# Side-chain changes in a minibinder against a MarR family regulator

The target was a DNA-binding transcriptional regulator of the MarR family from Pseudonocardiaceae, possibly a single domain of it. Its site consisted mainly of strands and proline-containing loops, bordered by the end of a helix.

Target sequence: MTQTWAESDGADAALAALRAMVLIADSTVERNTEQLTLTQFRALRVVVDRTPVTMGRVARELAMNPSSVTRACDRLAALNLLEKAPNPLNRRETLLAPTGPGRQLVDRVDRDRRRVLAGVLRRLDPPARASAVAAFERFARAVETDESAPHSLLRRAN

Starting binder, 86 residues: SEEGRRELREKAEELLKGEVTYQEILQVKDMAFAALDPGDAGLAFMKFKIAKIYVKKEIKDPKEQDRQVNQIYKNYLRKILRLLAQ

The two are predicted to dock like this:
């Protein structure tokens, strides 16, 4: 039992940071492409990160139903951002891999995000920056690891 | 050309009869780019590469991996023959 008023204040601070991160994530996608929705970009990101990857794995990582993943991947393929291939180990499944342009788009958004985040951190004095970086590292680790149950709000269970 | 297409067909049919090496697949790829529409040849080879990479990533047992890769080689050759039949 670890419920305290300090714990509630921590959650409010985390929520404020979450709102800021969502704005950064959305705006960096929007200014780097006019052709993709945020959902379509997220699908492309998973493909770049997991390539070659099944459509089913993409659906699970994004918590999307199969028809929505199919539509997103069809759009991405039509834009020459990914390729589809039959899965040789299960012919009912589709494999996805990024094209050169698809990888370049993800890289461009990643670079833009790093630039924006670094700019925000530079507004902090050195001790505050070091503390924030350490806190981000610990927070990210806590989200990815769990003693017993999946609770990865920013990561999908396998 | 008609001669290039005949040579490609004969090569693919011959290779399907036995074990296929990667070098033989690369030879067929070059023949396909010369004899077929480059877009069709390119797409077929791209899908072949995606499948091969996935199998090498997912199959840990070397003997089973080799078997699956050889099946992928044969599937590529069959795709080339289907393109020739169009």
């Amino acid at each position: 039992m670890t419920q305290t008023w300090a714990e509630s204040d921590g959650a409010d601070a985390a929520l404020a940071a979450l709102r800021a991160m969502v704005l950064i994530a959305d705006s960096t996608v929007e200014r780097n492409t006019e052709q993709l929705t945020l959902t379509q970009f997220r699908a492309l990101r998973v493909v770049v990160d997991r390539t070659p990857v099944t459509m089913g794995r993409v659906a699970r990582e994004l918590a999307m139903n199969p028809s929505s993943v199919t539509r997103a991947c069809d759009r991405l393929a039509a834009l020459n951002l990914l390729e589809k291939a039959p899965n040789p180990l299960n012919r009912r499944e589709t494999l996805l891999a990024p094209t050169g342009p698809g990888r370049q788009l993800v890289d461009r958004v990643d670079r833009d995000r790093r630039r924006v985040l670094a700019g925000v951190l530079r507004r902090l004095d050195p001790p505050a920056r070091a503390s924030a970086v350490a806190a981000f590292e610990r927070f990210a680790r806590a989200v990815e690891t769990d003693e017993s149950a999946p609770h990865s709000l920013l990561r999908r269970a396998n | 050309s008609e001669e290039g297409r005949r040579e490609l067909r004969e090569k693919a049919e011959e290779l399907l009869k036995g074990e296929v090496t990667y070098q033989e697949i690369l030879q067929v790829k070059d023949m396909a780019f010369a004899a077929l529409d480059p877009g069709d040849a390119g797409l077929a080879f791209m899908k072949f590469k995606i499948a091969k990479i996935y199998v090498k990533k997912e199959i840990k047992d070397p003997k089973e991996q080799d078997r699956q890769v050889n099946q992928i080689y044969k599937n590529y050759l069959r795709k080339i023959l289907r393109l020739l039949a169009q």

All structures and binding outcomes here were predicted by computer, and none was measured.

The binder laid helix 3 across the site, while the following loop and helix 4 met target P88 and L89. Each design was made from, and compared with, the current lead, initially the starting binder.

## I59A and I72R

With I59A and I72R, predicted affinity fell sharply. Binder I59, in the loop, had touched target L89, and binder I72, on helix 4, had touched target P88. The variant could not be placed reliably, perhaps because shrinking one side chain and charging the other removed nonpolar cover from this target loop.

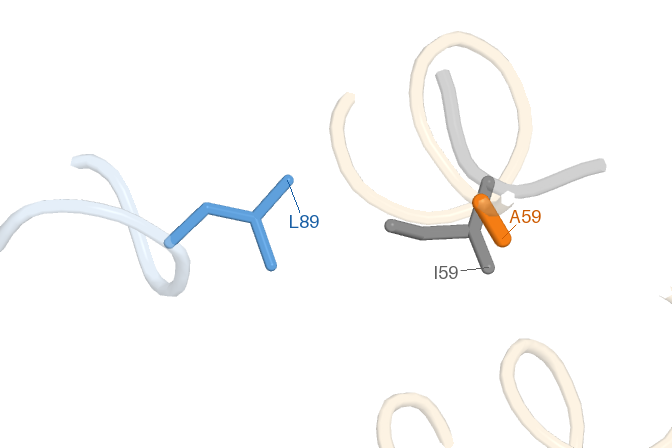
I59A overlaid on the earlier pose near target L89, with the old side chain gray, the new one orange and target residues blue. Only one of the repeated predictions is pictured each time, with dashes for its possible hydrogen bonds; a bond that most other predictions lack is treated as absent in the text.

## K57Q and I59F

K57Q with I59F came out far behind in the prediction. Binder K57, on helix 3, had hydrogen-bonded to the backbone of target R50 and P52. Glutamine may have been too short, or phenylalanine too bulky beside target L89, but no dependable complex emerged to show which.

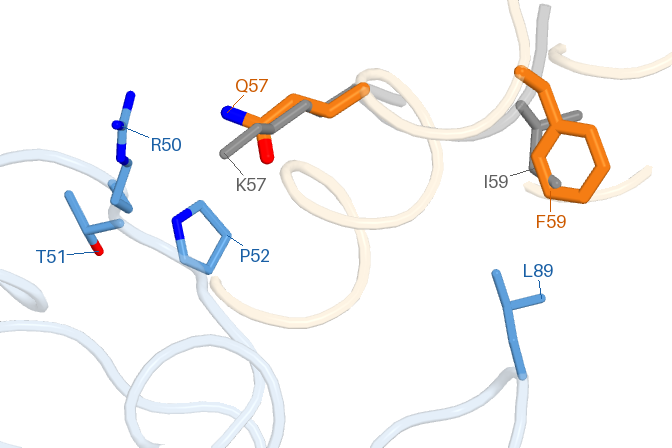
K57Q and I59F with target R50, T51, P52 and L89.

## I59E

I59E alone was predicted to impair binding. It put a charge where isoleucine had met target L89, and the binder's placement became uncertain. A carboxylate, which is costly to remove from water, was probably a poor partner for leucine.

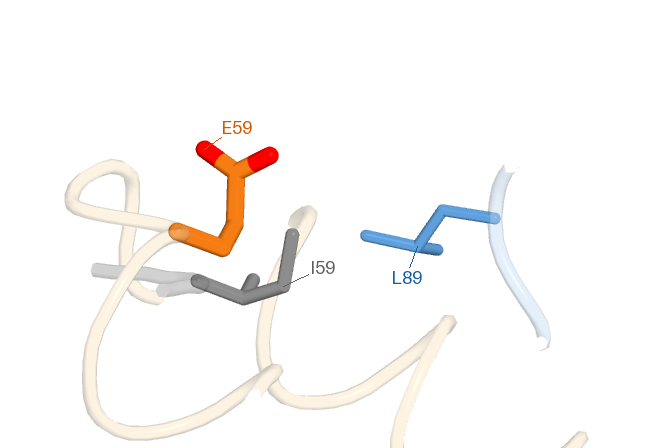
I59E beside target L89.

## K47M and A51W

Computed binding dropped steeply with K47M and A51W, both on helix 3. Binder K47 had rested against target A85, and binder A51 against target P88. No reliable arrangement replaced these contacts. Tryptophan plausibly overfilled the alanine's space, although it was not tested alone.

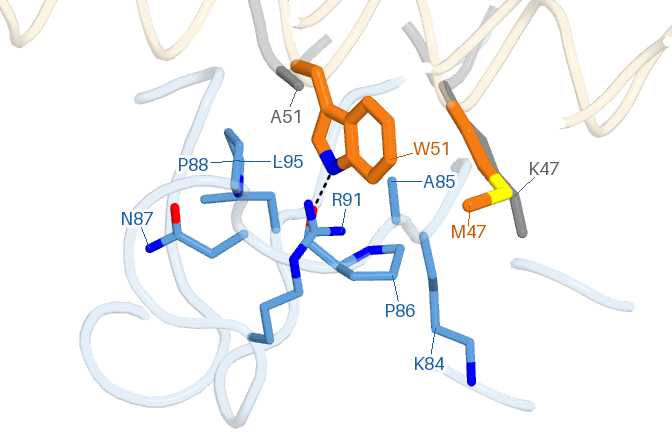
K47M and A51W with target K84 through P88, R91 and L95.

## K47Q

With K47Q, predicted affinity rose sharply, and this design became the current lead. Glutamine kept the contact with target A85 and added a hydrogen bond to the backbone of target K84, while binder I50 gained contact with target P52. A neutral amide, able to donate and accept hydrogen bonds, apparently suited this strand better than lysine.

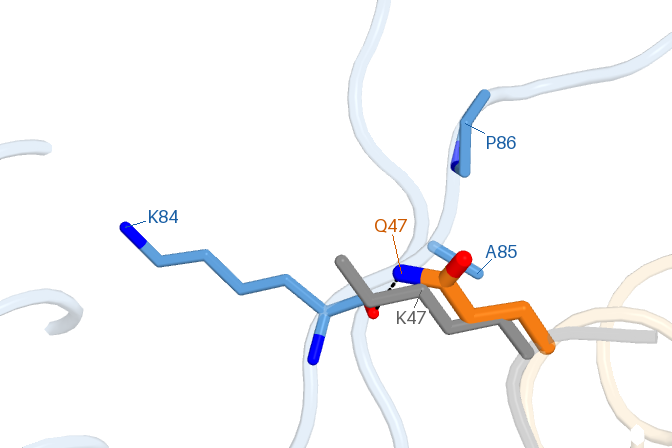
K47Q with target K84, A85 and P86.

## Y54E and V55I

Y54E with V55I was predicted to be highly damaging. On helix 3, Y54 had spanned target P52, T54, N87, L89 and L95, while its neighbor V55 met target P88 and L89. The variant lacked a trustworthy pose. Trading a broad ring for a charge was the likelier cause, though the larger isoleucine could have contributed.

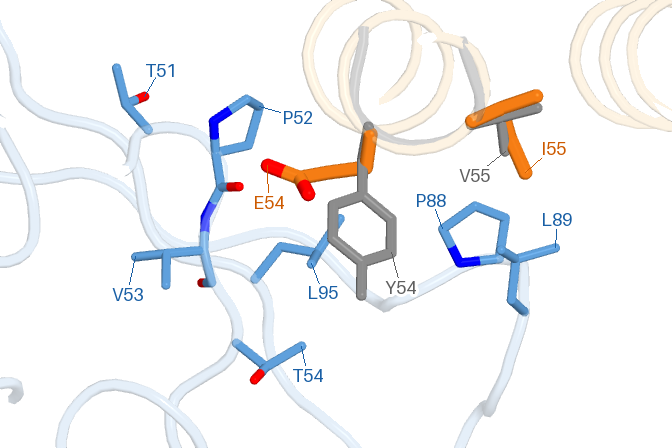
Y54E and V55I overlaid on the earlier pose, near target P52, T54, P88, L89 and L95.

## A51I and I53L

The helix 3 changes A51I and I53L came out behind in the prediction. Binder I51 reached target A85 and P86 as well as P88, and binder L53 still met target P52. However, binder I50, V55 and Q68 lost contact with target P52, P88 and L89, respectively. Added bulk may have shifted the helix.

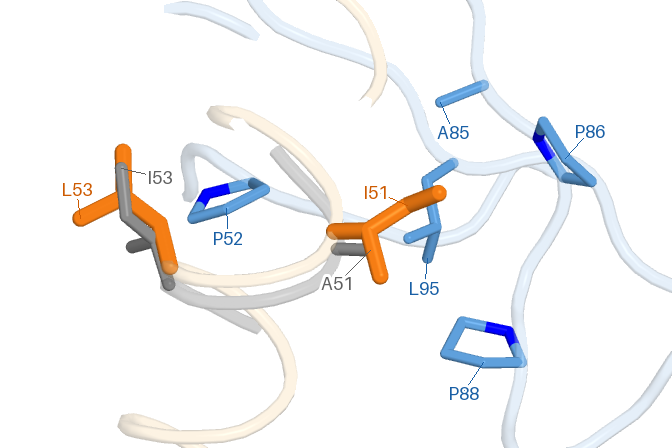
A51I and I53L with target P52, A85, P86, P88 and L95.

## M46Y and Y54I

Computed binding went far down with M46Y and Y54I. Binder M46, on helix 3, had lain against target E83, but the new complex was too uncertain to interpret. Isoleucine may have lacked the reach and flat face of binder Y54, though the two effects could not be separated.

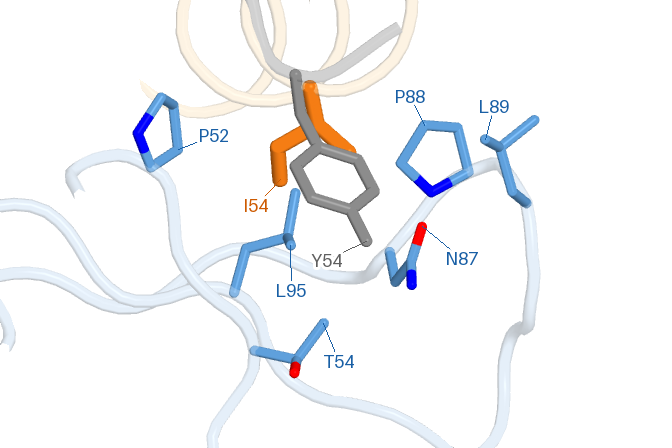
Y54I overlaid on the earlier pose, among target P52, T54, N87, P88, L89 and L95.

## L43K and M46R

L43K with M46R was predicted to improve binding, and both entered the current lead. Binder R46 preserved methionine's contact with target E83 and added a salt bridge to it. Binder position 43, also on helix 3, made no consistent contact before or after. The charge pair offered the simplest explanation, but neither change was isolated.

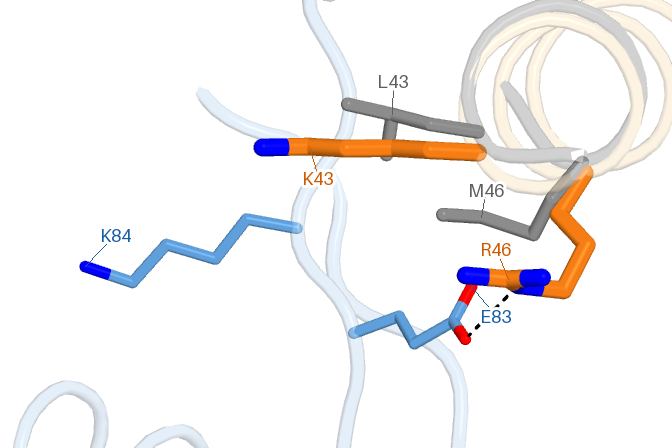
L43K and M46R with target E83 and K84.

## R46M and Y54T

Predicted affinity fell heavily with R46M and Y54T, and the binder could not be placed with confidence. Methionine could not form the salt bridge to target E83, and threonine was probably too small to stretch between target P52 and L95. Earlier leads had accommodated M46, suggesting that losing tyrosine mattered.

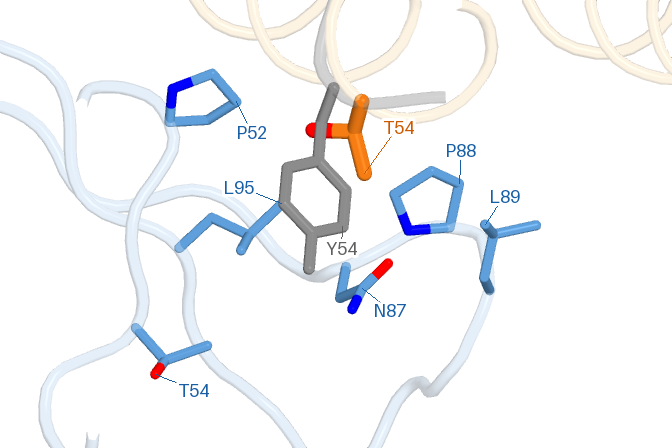
Y54T among target P52, T54, N87, P88, L89 and L95.

## K57W and Q68W

Together, K57W and Q68W were predicted to be damaging. Binder K57 had hydrogen-bonded to the backbone of target R50, T51 and P52, whereas tryptophan found no lasting partner. On helix 4, W68 touched target P88 in addition to L89, but binder I50 lost target P52. The added contact apparently did not offset the losses.

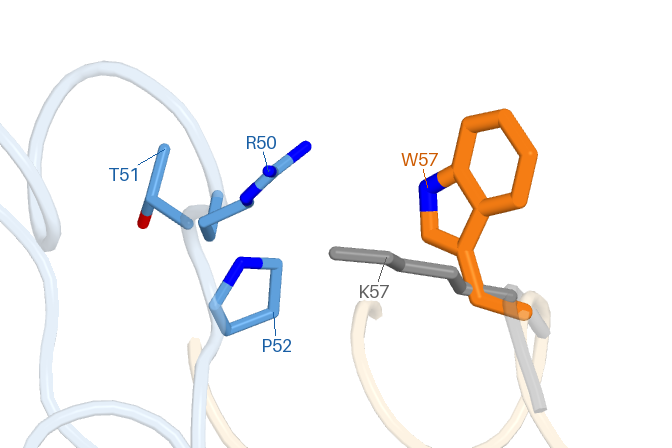
K57W with target R50, T51 and P52.

## Y54H

Y54H lowered computed binding. Histidine hydrogen-bonded to target N87 and retained L95, but gave up target P52, T54 and L89. Elsewhere, binder E58 gained target L89 and binder I50 lost target P52. This single change suggested that tyrosine's broad coverage was worth more than a new hydrogen bond.

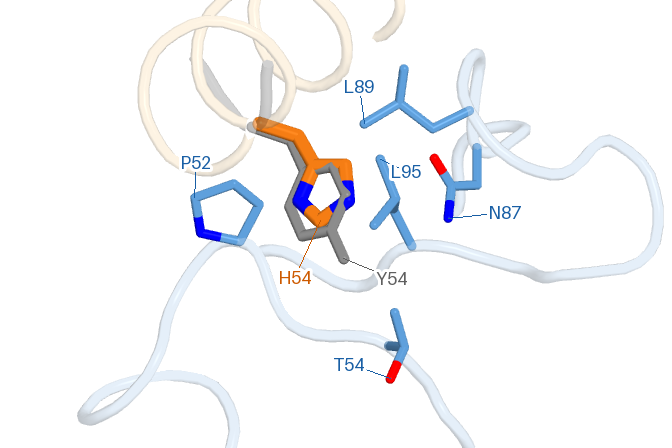
Y54H with target P52, T54, N87, L89 and L95.

## I53A and I72V

I53A with I72V came out ahead in the prediction and became the current lead. The smaller side chains still touched target P52 and P88, respectively, while binder I50 lost target P52. The contacts did not explain the gain, although relief of crowding was possible.

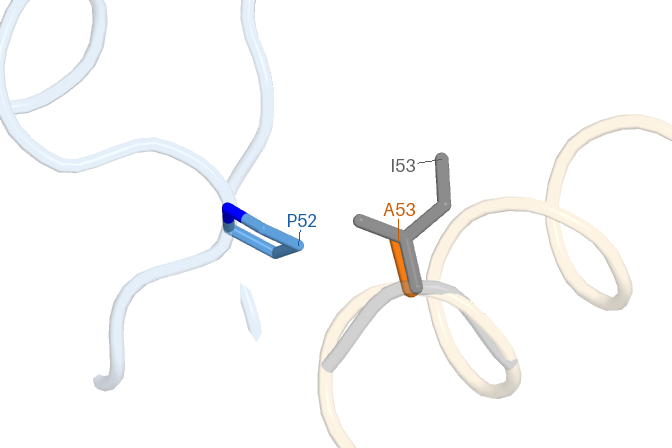
I53A beside target P52.

## K57S and Q68L

Predicted affinity fell with K57S and Q68L. Serine lost lysine's hydrogen bonds to the backbone of target R50 and P52, presumably for lack of reach. Binder L68 maintained contact with target L89, but binder V55 no longer did, so either change could have contributed.

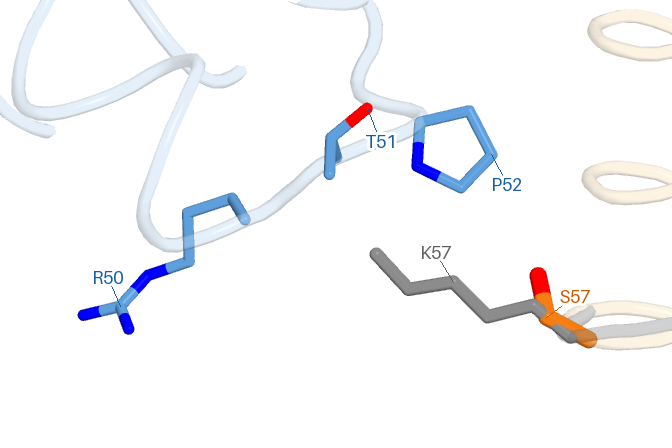
K57S with target R50, T51 and P52.

## R46E and Q47M

R46E and Q47M were jointly predicted to impair binding. Binder E46 no longer engaged target E83, consistent with repulsion between like charges. Binder M47 touched target A85 and P86 but lost the hydrogen bond to the target K84 backbone. Nonpolar contact seemed a poor substitute for these polar interactions.

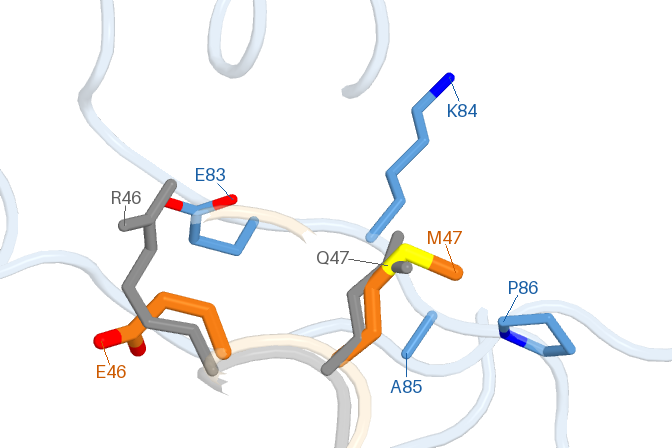
R46E and Q47M with target E83, K84, A85 and P86.

## K57R and I59Y

K57R with I59Y finished far behind in the prediction. Yet arginine hydrogen-bonded to the backbone of target R50, T51 and P52 and lay against that proline, while tyrosine preserved contact with target L89. The contacts did not account for so large a drop.

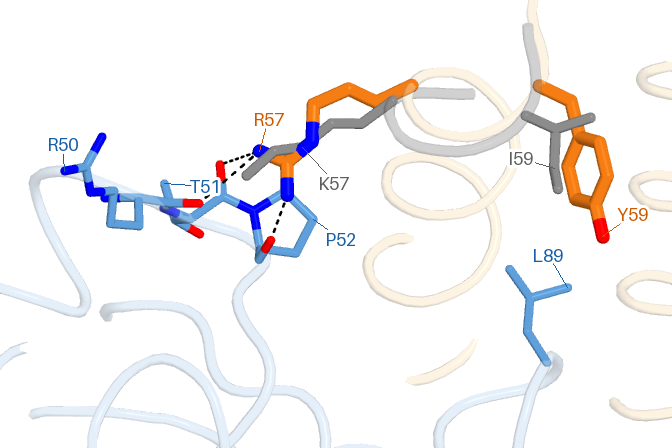
K57R and I59Y with target R50, T51, P52 and L89.

## The final design

The best design carried L43K, M46R, K47Q, I53A and I72V. It stood far ahead of the start in predicted binding, and its interface was modelled with confidence.

Final sequence: SEEGRRELREKAEELLKGEVTYQEILQVKDMAFAALDPGDAGKAFRQFKIAKAYVKKEIKDPKEQDRQVNQVYKNYLRKILRLLAQ

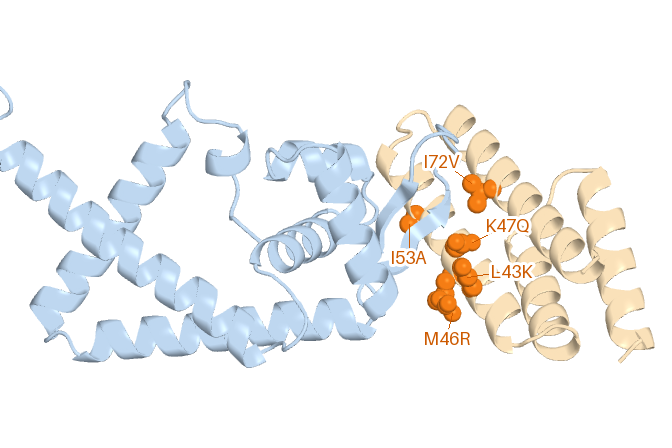
The final complex, with the target pale blue, the binder pale orange and side chains differing from the start as orange spheres.

## What this target wanted from a binder

The predictions favored a largely nonpolar center on helix 3, with binder I50 over target A85, L95 and A97, and binder Y54 bridging the target's loops. Every design replacing that tyrosine fell behind. Around this center, they favored arginine at binder position 46 for target E83, glutamine at 47 for the target K84 backbone, and lysine at 57 for the backbone of target R50 and P52.

Near the target's prolines and L89, the preferred binder residues were small or aliphatic: A51, A53, V55, I59 and V72, accompanied by the polar Q68. Although much of the evidence came from paired changes, the predictions argued against bulk at binder position 51, acidic residues at 46, 54 or 59, aromatic rings at 59, and giving up hydrogen bonds to the target's backbone for extra nonpolar contact.